# Mutating a minibinder against a Niveibacterium universal stress protein

Target, a nucleotide-binding UspA family protein from Niveibacterium: MKILLATDGSAASLAAIDALLRALSFFAAPPALTLVTVHNPVPMTFATRHIESSALDRYYSDEGRIALAPAASRLRAAGLSFDEQVLVGQPAETIVAYAVDRGCDWIWLGARGHSVLEKVLVGSVAARVVQLAHCPVMVAR

Starting minibinder, 63 residues: MFRKLLNLEIPEQVLEDFDVYGFFTDEEAEELIEEFKDDYDVEVEPSNNPKYPGMKFVIIRKK

This is the structural model for those sequences.
């Protein structure tokens, strides 16, 4: 069983990781885990069009490491093996495309991201992933 | 205990913290209703997604 775990480092996304960890001993076999974060592309404007691609790559890598770190720390502390990936693109579309590429059986998300009001039950990224995905999507409450 | 999501076996403990969403065939959706209806709310709608025409959009939430 292959699970894609998407995180932006938000409390909601980490709740999904914690929920997985609470359920882990009930799995018949340890799931294969891929932990991803997706960064929107930096817009090419007058202010940014002169930036070298290597500088953008470092920026995305650094931002991705920050976003992945809390979830990765939790998974490592639990003794789990997993792959990590920083991706650049439109979040929901990129999550689904990567899940297809990796042959994932499930996509697991938190219901909300950093910028979603607490009264909103499902954030825009999760809502779009559930509409696009080829496989079942698990949304943590 | 496990719940059957088609070819996947899900620990019931996972379903305590997660809602399940997906696109399924008519036959698959009927199997999911029978598997989950007693303990879960199962919502089934025709797919509005052009990528999955003729399928059902299924939502499973704990009651």
């Amino acid at each position: 069983m292959k699970i894609l775990l998407a995180t932006d480092g938000s409390a909601a996304s980490l709740a999904a990781i914690d929920a997985l960890l609470r359920a882990l001993s009930f799995f018949a076999a340890p799931p294969a885990l891929t932990l991803v974060t997706v960064h929107n592309p930096v817009p090419m404007t007058f202010a940014t069009r002169h930036i070298e691609s290597s500088a953008l790559d470092r920026y995305y890598s650094d931002e991705g490491r920050i976003a992945l770190a809390p979830a990765a720390s939790r998974l490592r502390a639990a003794g789990l093996s997993f792959d990590e990936q920083v991706l650049v693109g439109q979040p929901a579309e990129t999550i689904v495309a990567y899940a297809v590429d990796r042959g994932c059986d499930w996509i697991w998300l938190g219901a909300r991201g950093h910028s979603v009001l607490e009264k909103v039950l499902v954030g825009s990224v999760a809502a779009r992933v559930v509409q696009l995905a080829h496989c079942p999507v698990m949304v943590a409450r | 205990m496990f719940r059957k999501l088609l070819n996947l076996e899900i620990p019931e403990q996972v379903l305590e913290d997660f809602d399940v969403y997906g696109f399924f065939t008519d036959e698959e959706a009927e199997e999911l209703i029978e598997e989950f209806k007693d303990d879960y709310d199962v919502e089934v709608e025709p797919s509005n997604n052009p990528k999955y025409p003729g399928m059902k959009f299924v939502i499973i939430r704990k009651k």

The site centres on a target strand running from Val137 to Ala140 and followed by Arg141. To one side lie target Trp106, Trp108 and a helix carrying Ala19, Arg22 and Phe26. To the other, Val130, Gln131 and Leu132 close a second helix. The starting binder pairs its third strand with the target strand, and its first helix and N-terminal strands cover the tryptophan side.

All structures and binding outcomes here are computed predictions, and none has been tested by experiment. Every mutation is in the binder, and each mutant is built on the current lead, initially the starting design.

## 1. Pro11Phe + Phe23Gln

Binding is evaluated for Pro11Phe + Phe23Gln, which is predicted neither to help nor to hurt. Pro11, in the binder's second strand, rests against target Phe26 and Phe27. Phe11 only grazes target Met138, but binder Ile10 takes over both aromatic contacts, which may compensate. In the third strand, Gln23 merely brushes target Gln131, where Phe23 made firmer contact. Neither mutation is kept.

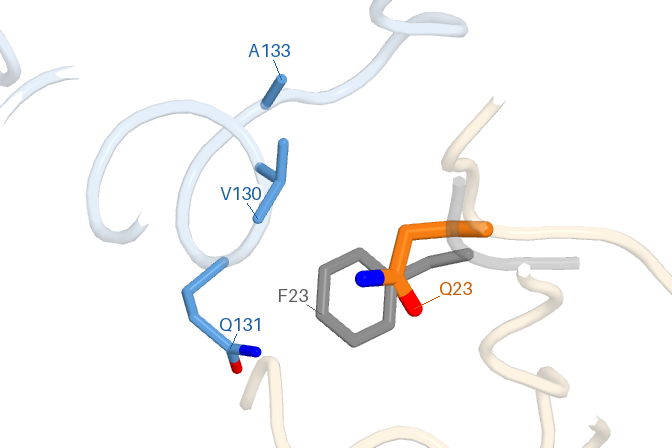
Phe23Gln near target Val130, Gln131 and Ala133, with the old side chain gray, the new one orange and target residues blue. Only one of the repeated predictions is pictured each time, with dashes for its possible hydrogen bonds; the text counts only contacts that most of the models share.

## 2. Phe23His

Should Phe23His be made, recognition of the target is predicted to improve. Histidine preserves the flat ring against target Gln131 and adds hydrogen bonds to the backbone of target Val130 and Gln131. Helix ends often expose unpaired carbonyls, which an imidazole can satisfy and a phenyl ring cannot. Placement probably matters too, since the polar Gln23 formed no such bonds. This mutant becomes the current lead.

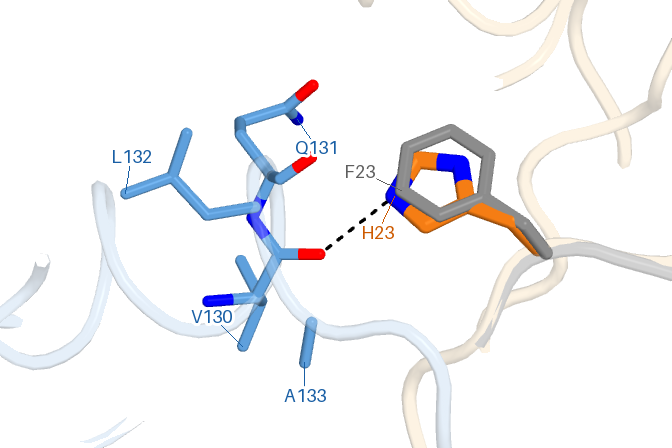
Phe23His beside target Val130, Gln131, Leu132 and Ala133.

## 3. Phe2Leu + Asp17Ser

With Phe2Leu + Asp17Ser, the binder is predicted to be about as tight as the current lead. Near the N-terminus, Leu2 has only a glancing version of the contact between Phe2 and target Ala28. In the first helix, Ser17 gives up the salt bridge to target Arg22 and the contact with Ala19, but retains the backbone hydrogen bond to target Arg141. The salt bridge therefore appears dispensable. The lead is unchanged.

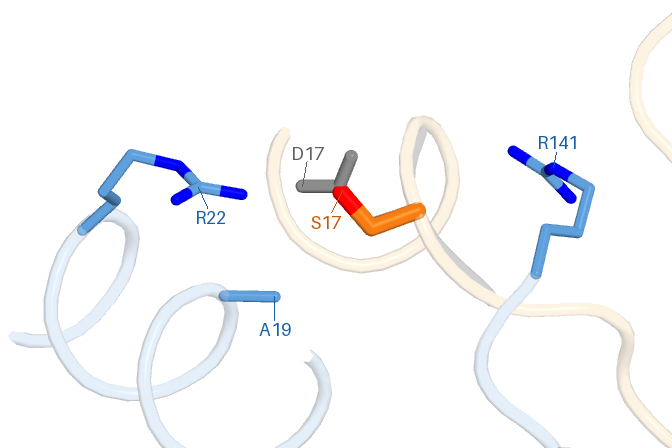
Asp17Ser with target Ala19, Arg22 and Arg141.

## 4. Leu8Glu + Phe24Met + Asn48Asp + Phe57Met

Relative to the current lead, Leu8Glu + Phe24Met + Asn48Asp + Phe57Met makes a poorer predicted binder. Leu8, in the second strand, lies against target Asp105 and Trp106. Glu8 leaves both, plausibly because a carboxylate suits neither an acidic neighbour nor an indole face. Met24 loses a faint contact with target Pro136, loop residue Asp48 still skims Gln131, and Met57, in the fifth strand, still meets Val130. Binder Tyr52 also loses its hydrogen bond to target Leu132. No single cause can be assigned, and the set is discarded.

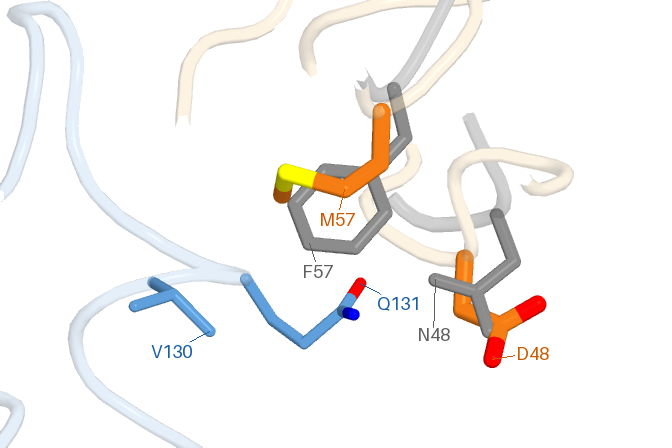
Phe57Met and Asn48Asp near target Val130 and Gln131.

## 5. Gln13Glu

Against the target, the Gln13Glu form is predicted to perform on a par with the current lead. Both side chains lean from the first helix onto target Phe26. Their shapes are nearly identical, and the added charge seems to matter little here. The mutation is not adopted.

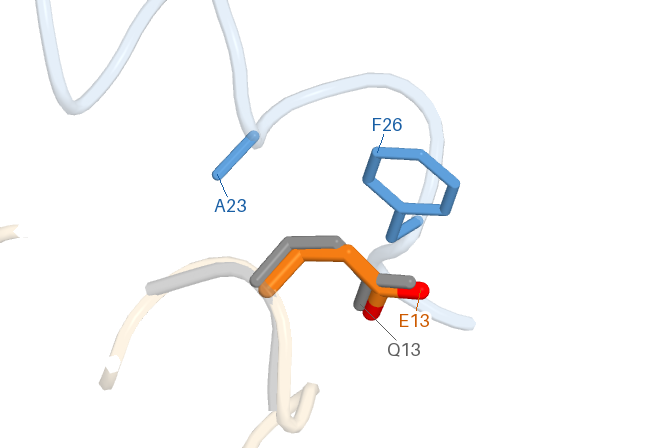
Gln13Glu beside target Ala23 and Phe26.

## 6. Ile10Thr + Glu16Ala

The binder receives Ile10Thr + Glu16Ala, and the predicted outcome is essentially no change. The smaller, more polar Thr10 leaves target Trp106 and only grazes Phe26, while Ala16 lacks the backbone hydrogen bond that Glu16 made to target Arg141. The N-terminal region rearranges: binder Leu6 reaches target Trp106 and Pro136, and binder Leu8 reaches Phe27. These substitute hydrophobic contacts may offset the losses. The lead stays.

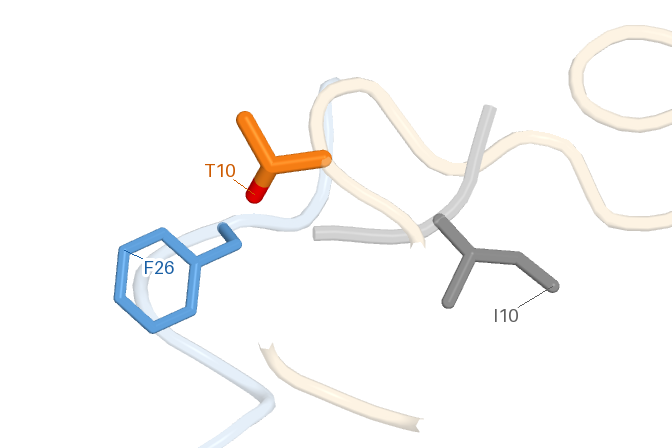
Ile10Thr near target Phe26, with the old binder laid onto the new pose.

## 7. Gln13Met + Asp17Ile + Asn48Ala

Gln13Met + Asp17Ile + Asn48Ala neither helps nor hurts predicted binding. Met13 adds target Ala23 to the existing Phe26 contact. Ile17 keeps target Ala19 and the backbone bond to Arg141 but cannot form the Arg22 salt bridge, and Ala48 loses a marginal contact with target Gln131. A more hydrophobic helix brings no net gain in this combination, which is set aside.

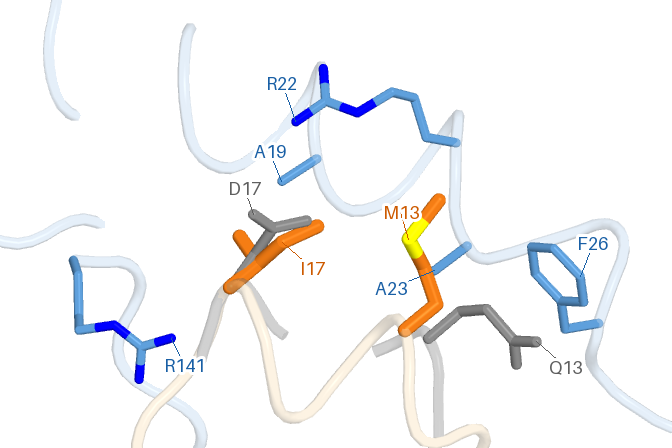
Asp17Ile and Gln13Met facing target Ala19, Arg22, Ala23, Phe26 and Arg141.

## 8. Gln13Phe + Tyr21Met

If Gln13Phe + Tyr21Met is introduced, recognition is expected to deteriorate. Phe13 spreads across target Arg22, Ala23 and Phe26, but nearby contacts disappear: binder Val14 leaves target Phe27, Leu15 loses its backbone bond to Arg141, and Asp17 leaves Ala19. In the third strand, Met21 retains the tyrosine's contacts with target Val130 and Val139 and its backbone pairing with Val137. The bulky Phe13 may displace the helix, or the flexible Met21 may fit less snugly. Neither is kept.

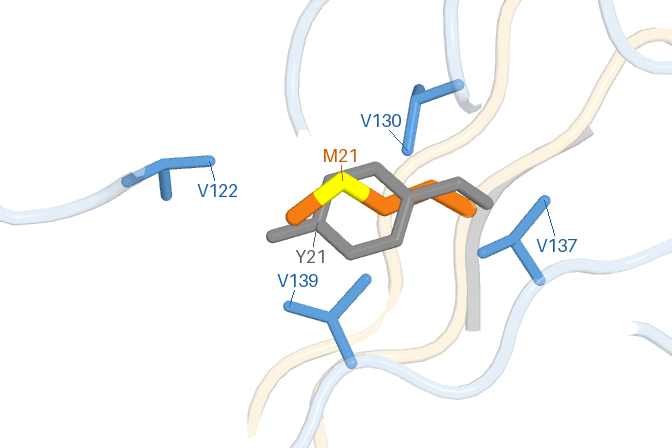
Tyr21Met among target Val122, Val130, Val137 and Val139.

## 9. Pro11Ile + Tyr21Ile

The Pro11Ile + Tyr21Ile mutant is modelled as binding about as tightly as the current lead. Ile11 turns from target Phe26 and Phe27 to Trp106, and binder Ile10 again covers the two phenylalanines. Ile21, whose branched side chain suits a strand, keeps target Val130 and the Val137 pairing but loses Val139. A ring at position 21 is thus not essential in this background. The lead is retained.

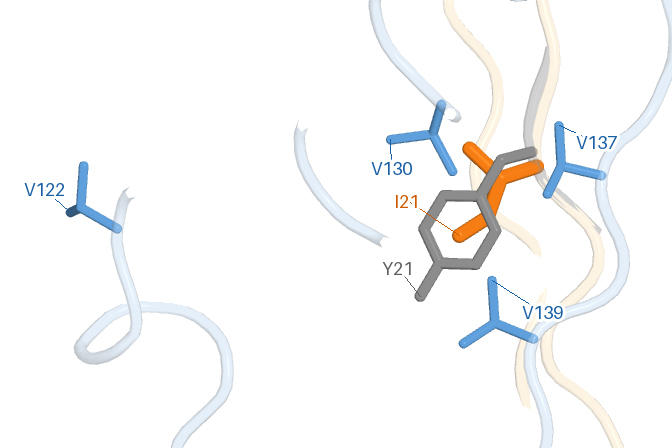
Tyr21Ile with target Val122, Val130, Val137 and Val139.

## 10. Val20Ala + Asn48Lys

Compared with the current lead, Val20Ala + Asn48Lys gives a better predicted binder. Ala20, in the paired strand, touches target Met138 as valine did, and Lys48 skims target Gln131 as asparagine did. Elsewhere, binder Val14 loses contact with target Ala23, and Tyr52 no longer leans on His134. The contacts do not explain the gain, and neither mutation is tested alone. Both are carried forward.

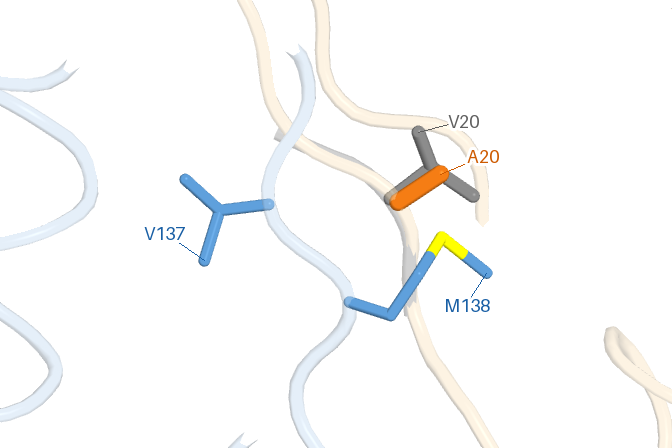
Val20Ala next to target Val137 and Met138.

## 11. Gln13Asp + Tyr21Phe + His23Phe

The Gln13Asp + Tyr21Phe + His23Phe form is predicted to perform far worse than the current lead. The short Asp13 no longer reaches target Phe26. Phe21 keeps the tyrosine's contacts but lacks its hydroxyl. Phe23 still touches target Gln131 but forfeits the hydrogen bonds to the Val130 and Gln131 backbone. Reversing the gain of mutant 2 probably contributes, although the other mutations may share the large loss. All are dropped.

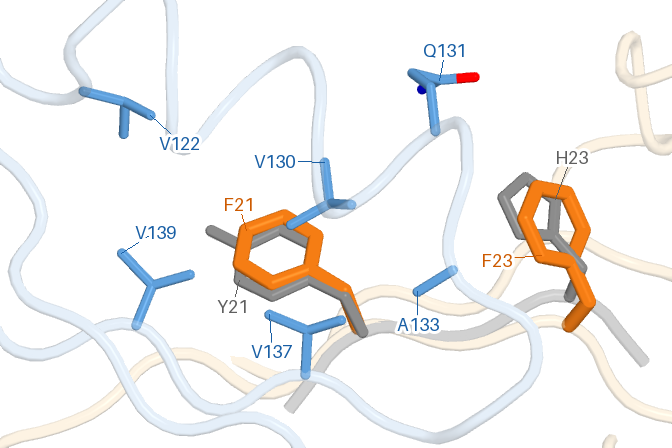
Tyr21Phe and His23Phe near target Val130, Gln131, Val137 and Val139.

## 12. Phe18Val + Tyr21Phe + Phe57Lys

The mutations are Phe18Val + Tyr21Phe + Phe57Lys, and the computed outcome is a decline in binding. Phe18, at the start of the third strand, spans from target Trp108 and Met138 to helix residues Ala16 and Ala19. Val18 keeps the strand contacts but falls short of the helix. Lys57 only grazes target Val130, where Phe57 covered Val130 and Gln131, and Phe21 again preserves its contacts. Reduced hydrophobic burial is a plausible cause. The lead stands.

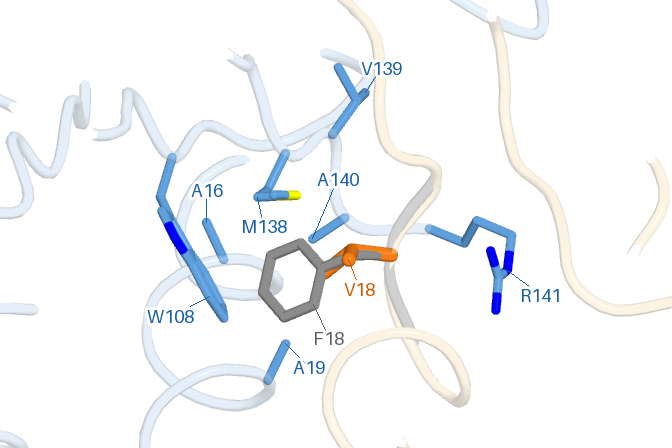
Phe18Val among target Ala16, Ala19, Trp108, Met138 and Ala140.

## 13. Ile10Val + Gln13Glu + Asp17Glu + Pro53Ala

Binding is evaluated for Ile10Val + Gln13Glu + Asp17Glu + Pro53Ala, which is predicted to help. Val10 still meets target Trp106, Glu13 still meets Phe26, and Glu17 retains Ala19, the Arg22 salt bridge and the Arg141 backbone bond. Loop position 53 stays clear of the target. Glutamate generally suits helices better than aspartate, but the unchanged contacts leave the gain unexplained, and Gln13Glu alone was neutral earlier. This mutant becomes the current lead.

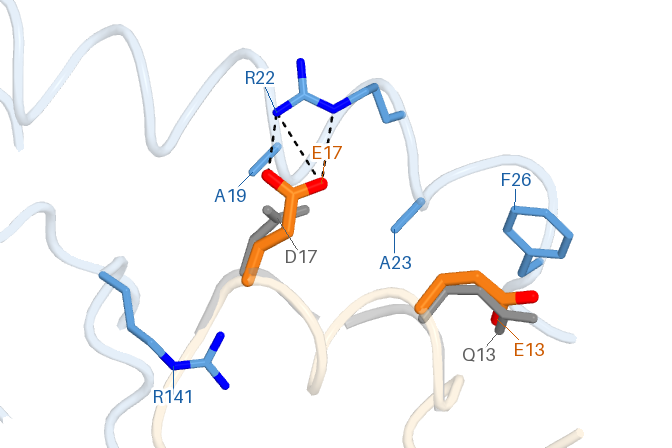
Asp17Glu and Gln13Glu with target Ala19, Arg22, Ala23, Phe26 and Arg141.

## 14. Glu13Tyr + Asp19Lys + Tyr21His

Should Glu13Tyr + Asp19Lys + Tyr21His be made, predicted recognition deteriorates sharply. The complex cannot be modelled reliably, so the new contacts are unknown. Asp19, in the paired strand, forms a salt bridge with target Arg141, which lysine would replace with like-charge repulsion. His21 would bring a polar ring to target Val130 and Val139, and Tyr13 would add bulk beside Phe26. Any of these could contribute, and none is kept.

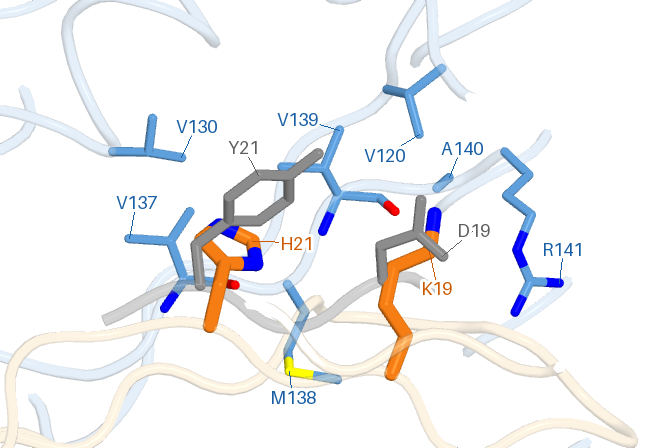
Tyr21His and Asp19Lys near target Val130, Val139 and Arg141, with the mutant laid onto the earlier design's pose.

## 15. Phe18Tyr + Asp19Asn + Asn49Phe

Phe18Tyr + Asp19Asn + Asn49Phe yields a looser predicted binder than the current lead. Tyr18 keeps the ring contacts and adds a hydrogen bond to the backbone of target Ala16. Asn19 preserves the pairing with target Val139 but reduces the Arg141 salt bridge to a hydrogen bond. Loop residue Phe49 exchanges a hydrogen bond to the target Gln131 backbone for contact with Leu132. The weakened polar anchors, or the cost of burying a hydroxyl, may outweigh the additions. The set is rejected.

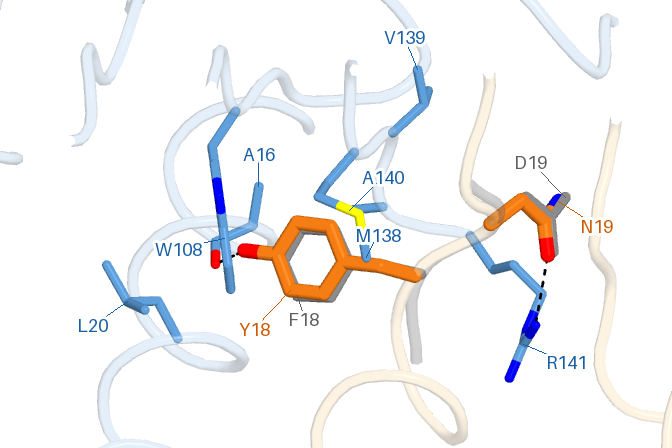
Phe18Tyr and Asp19Asn with target Ala16, Leu20, Trp108, Val139 and Arg141.

## 16. Leu6Gly + Val10Phe + Phe24Tyr

Relative to the current lead, Leu6Gly + Val10Phe + Phe24Tyr makes a better predicted binder. Phe10 offers target Trp106 a broader, aromatic surface than valine did. Tyr24 gains a light contact with target Pro136, while loop position 6 has no lasting target contact before or after. Binder Phe18 now also reaches target Leu20, though Phe2 leaves Phe27. Better hydrophobic packing is a reasonable inference, but no mutation is isolated. All three are carried forward.

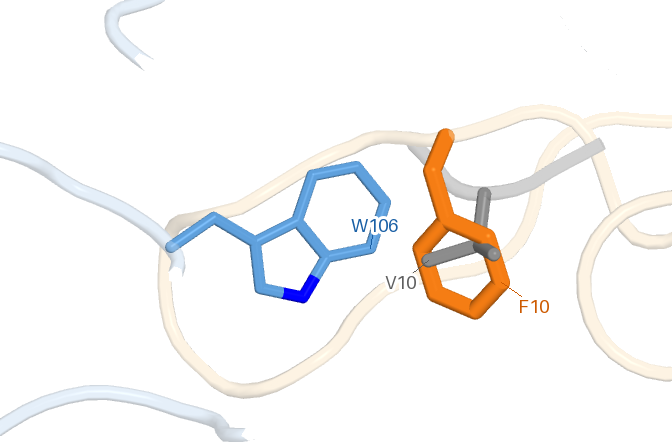
Val10Phe against target Trp106.

## 17. Leu8Trp + Pro11Ile + Tyr21Ile + Phe57Val

Against the target, the Leu8Trp + Pro11Ile + Tyr21Ile + Phe57Val form is predicted to perform far worse than the current lead. Trp8 abandons the leucine's contacts with target Met1, Trp106 and Pro136, perhaps because it is too large. Ile11 moves from target Phe26 and Phe27 to Trp106, while binder Phe10 shifts from Trp106 to Phe27. Ile21 keeps its contacts, but the short Val57 loses target Val130. Pro11Ile + Tyr21Ile was tolerated earlier, which points to positions 8 and 57 or to the altered background. The mutant is discarded.

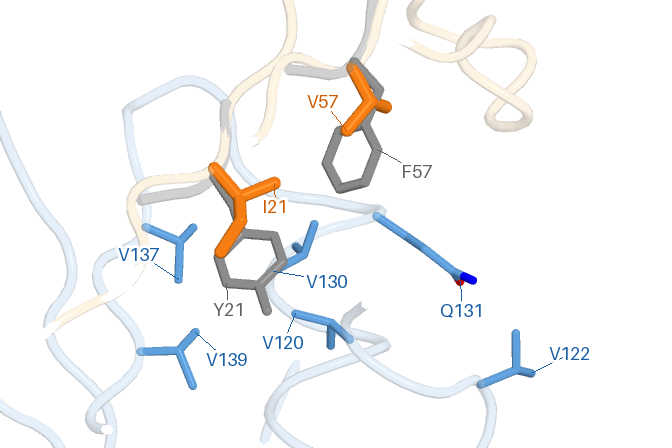
Tyr21Ile and Phe57Val near target Val122, Val130, Gln131 and Val139.

## The final design and what the target favors

The best design is mutant 16, which has a confidently modelled interface and is predicted to bind far better than the start. It carries Leu6Gly + Ile10Phe + Gln13Glu + Asp17Glu + Val20Ala + Phe23His + Phe24Tyr + Asn48Lys + Pro53Ala.

Final sequence: MFRKLGNLEFPEEVLEEFDAYGHYTDEEAEELIEEFKDDYDVEVEPSKNPKYAGMKFVIIRKK

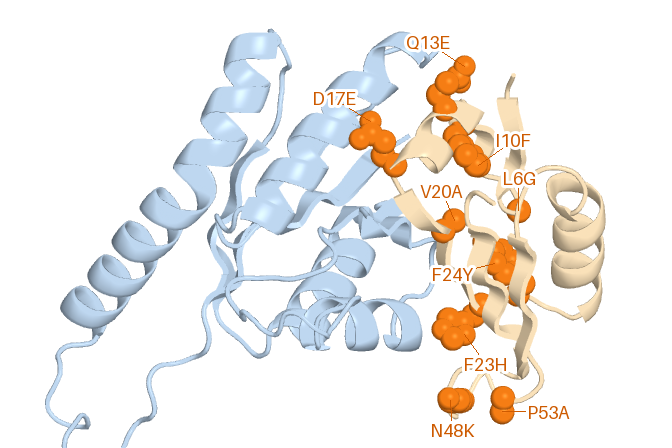
The final complex, with the target pale blue, the binder pale orange and side chains that differ from the start shown as orange spheres.

The predictions favor a binder strand paired through positions 19 and 21 with target Val139 and Val137. Along it, they favor phenylalanine at 18 between the target's helix and sheet, an acid at 19 for Arg141, alanine at 20 against Met138, and tyrosine at 21 over Val130 and Val139. Histidine at 23, bonded to the target's helix end, is the only gain traced to a single mutation.

On the flanks, the favored design places Leu8 and Phe10 on target Trp106, Phe57 on Val130, and Asn49 and Tyr52 within hydrogen-bonding reach of the backbone from Gln131 to His134. Binder positions 11, 13 and 17 tolerate several side chains.

The predictions disfavor, though only on evidence from combined mutations, removing or reversing the charge at 19, replacing Phe18 or Phe57, and placing a charged or very large residue at 8. Aromatic residues at 13 and substitutions of Tyr21 other than isoleucine also appear only in mutants predicted to bind less well.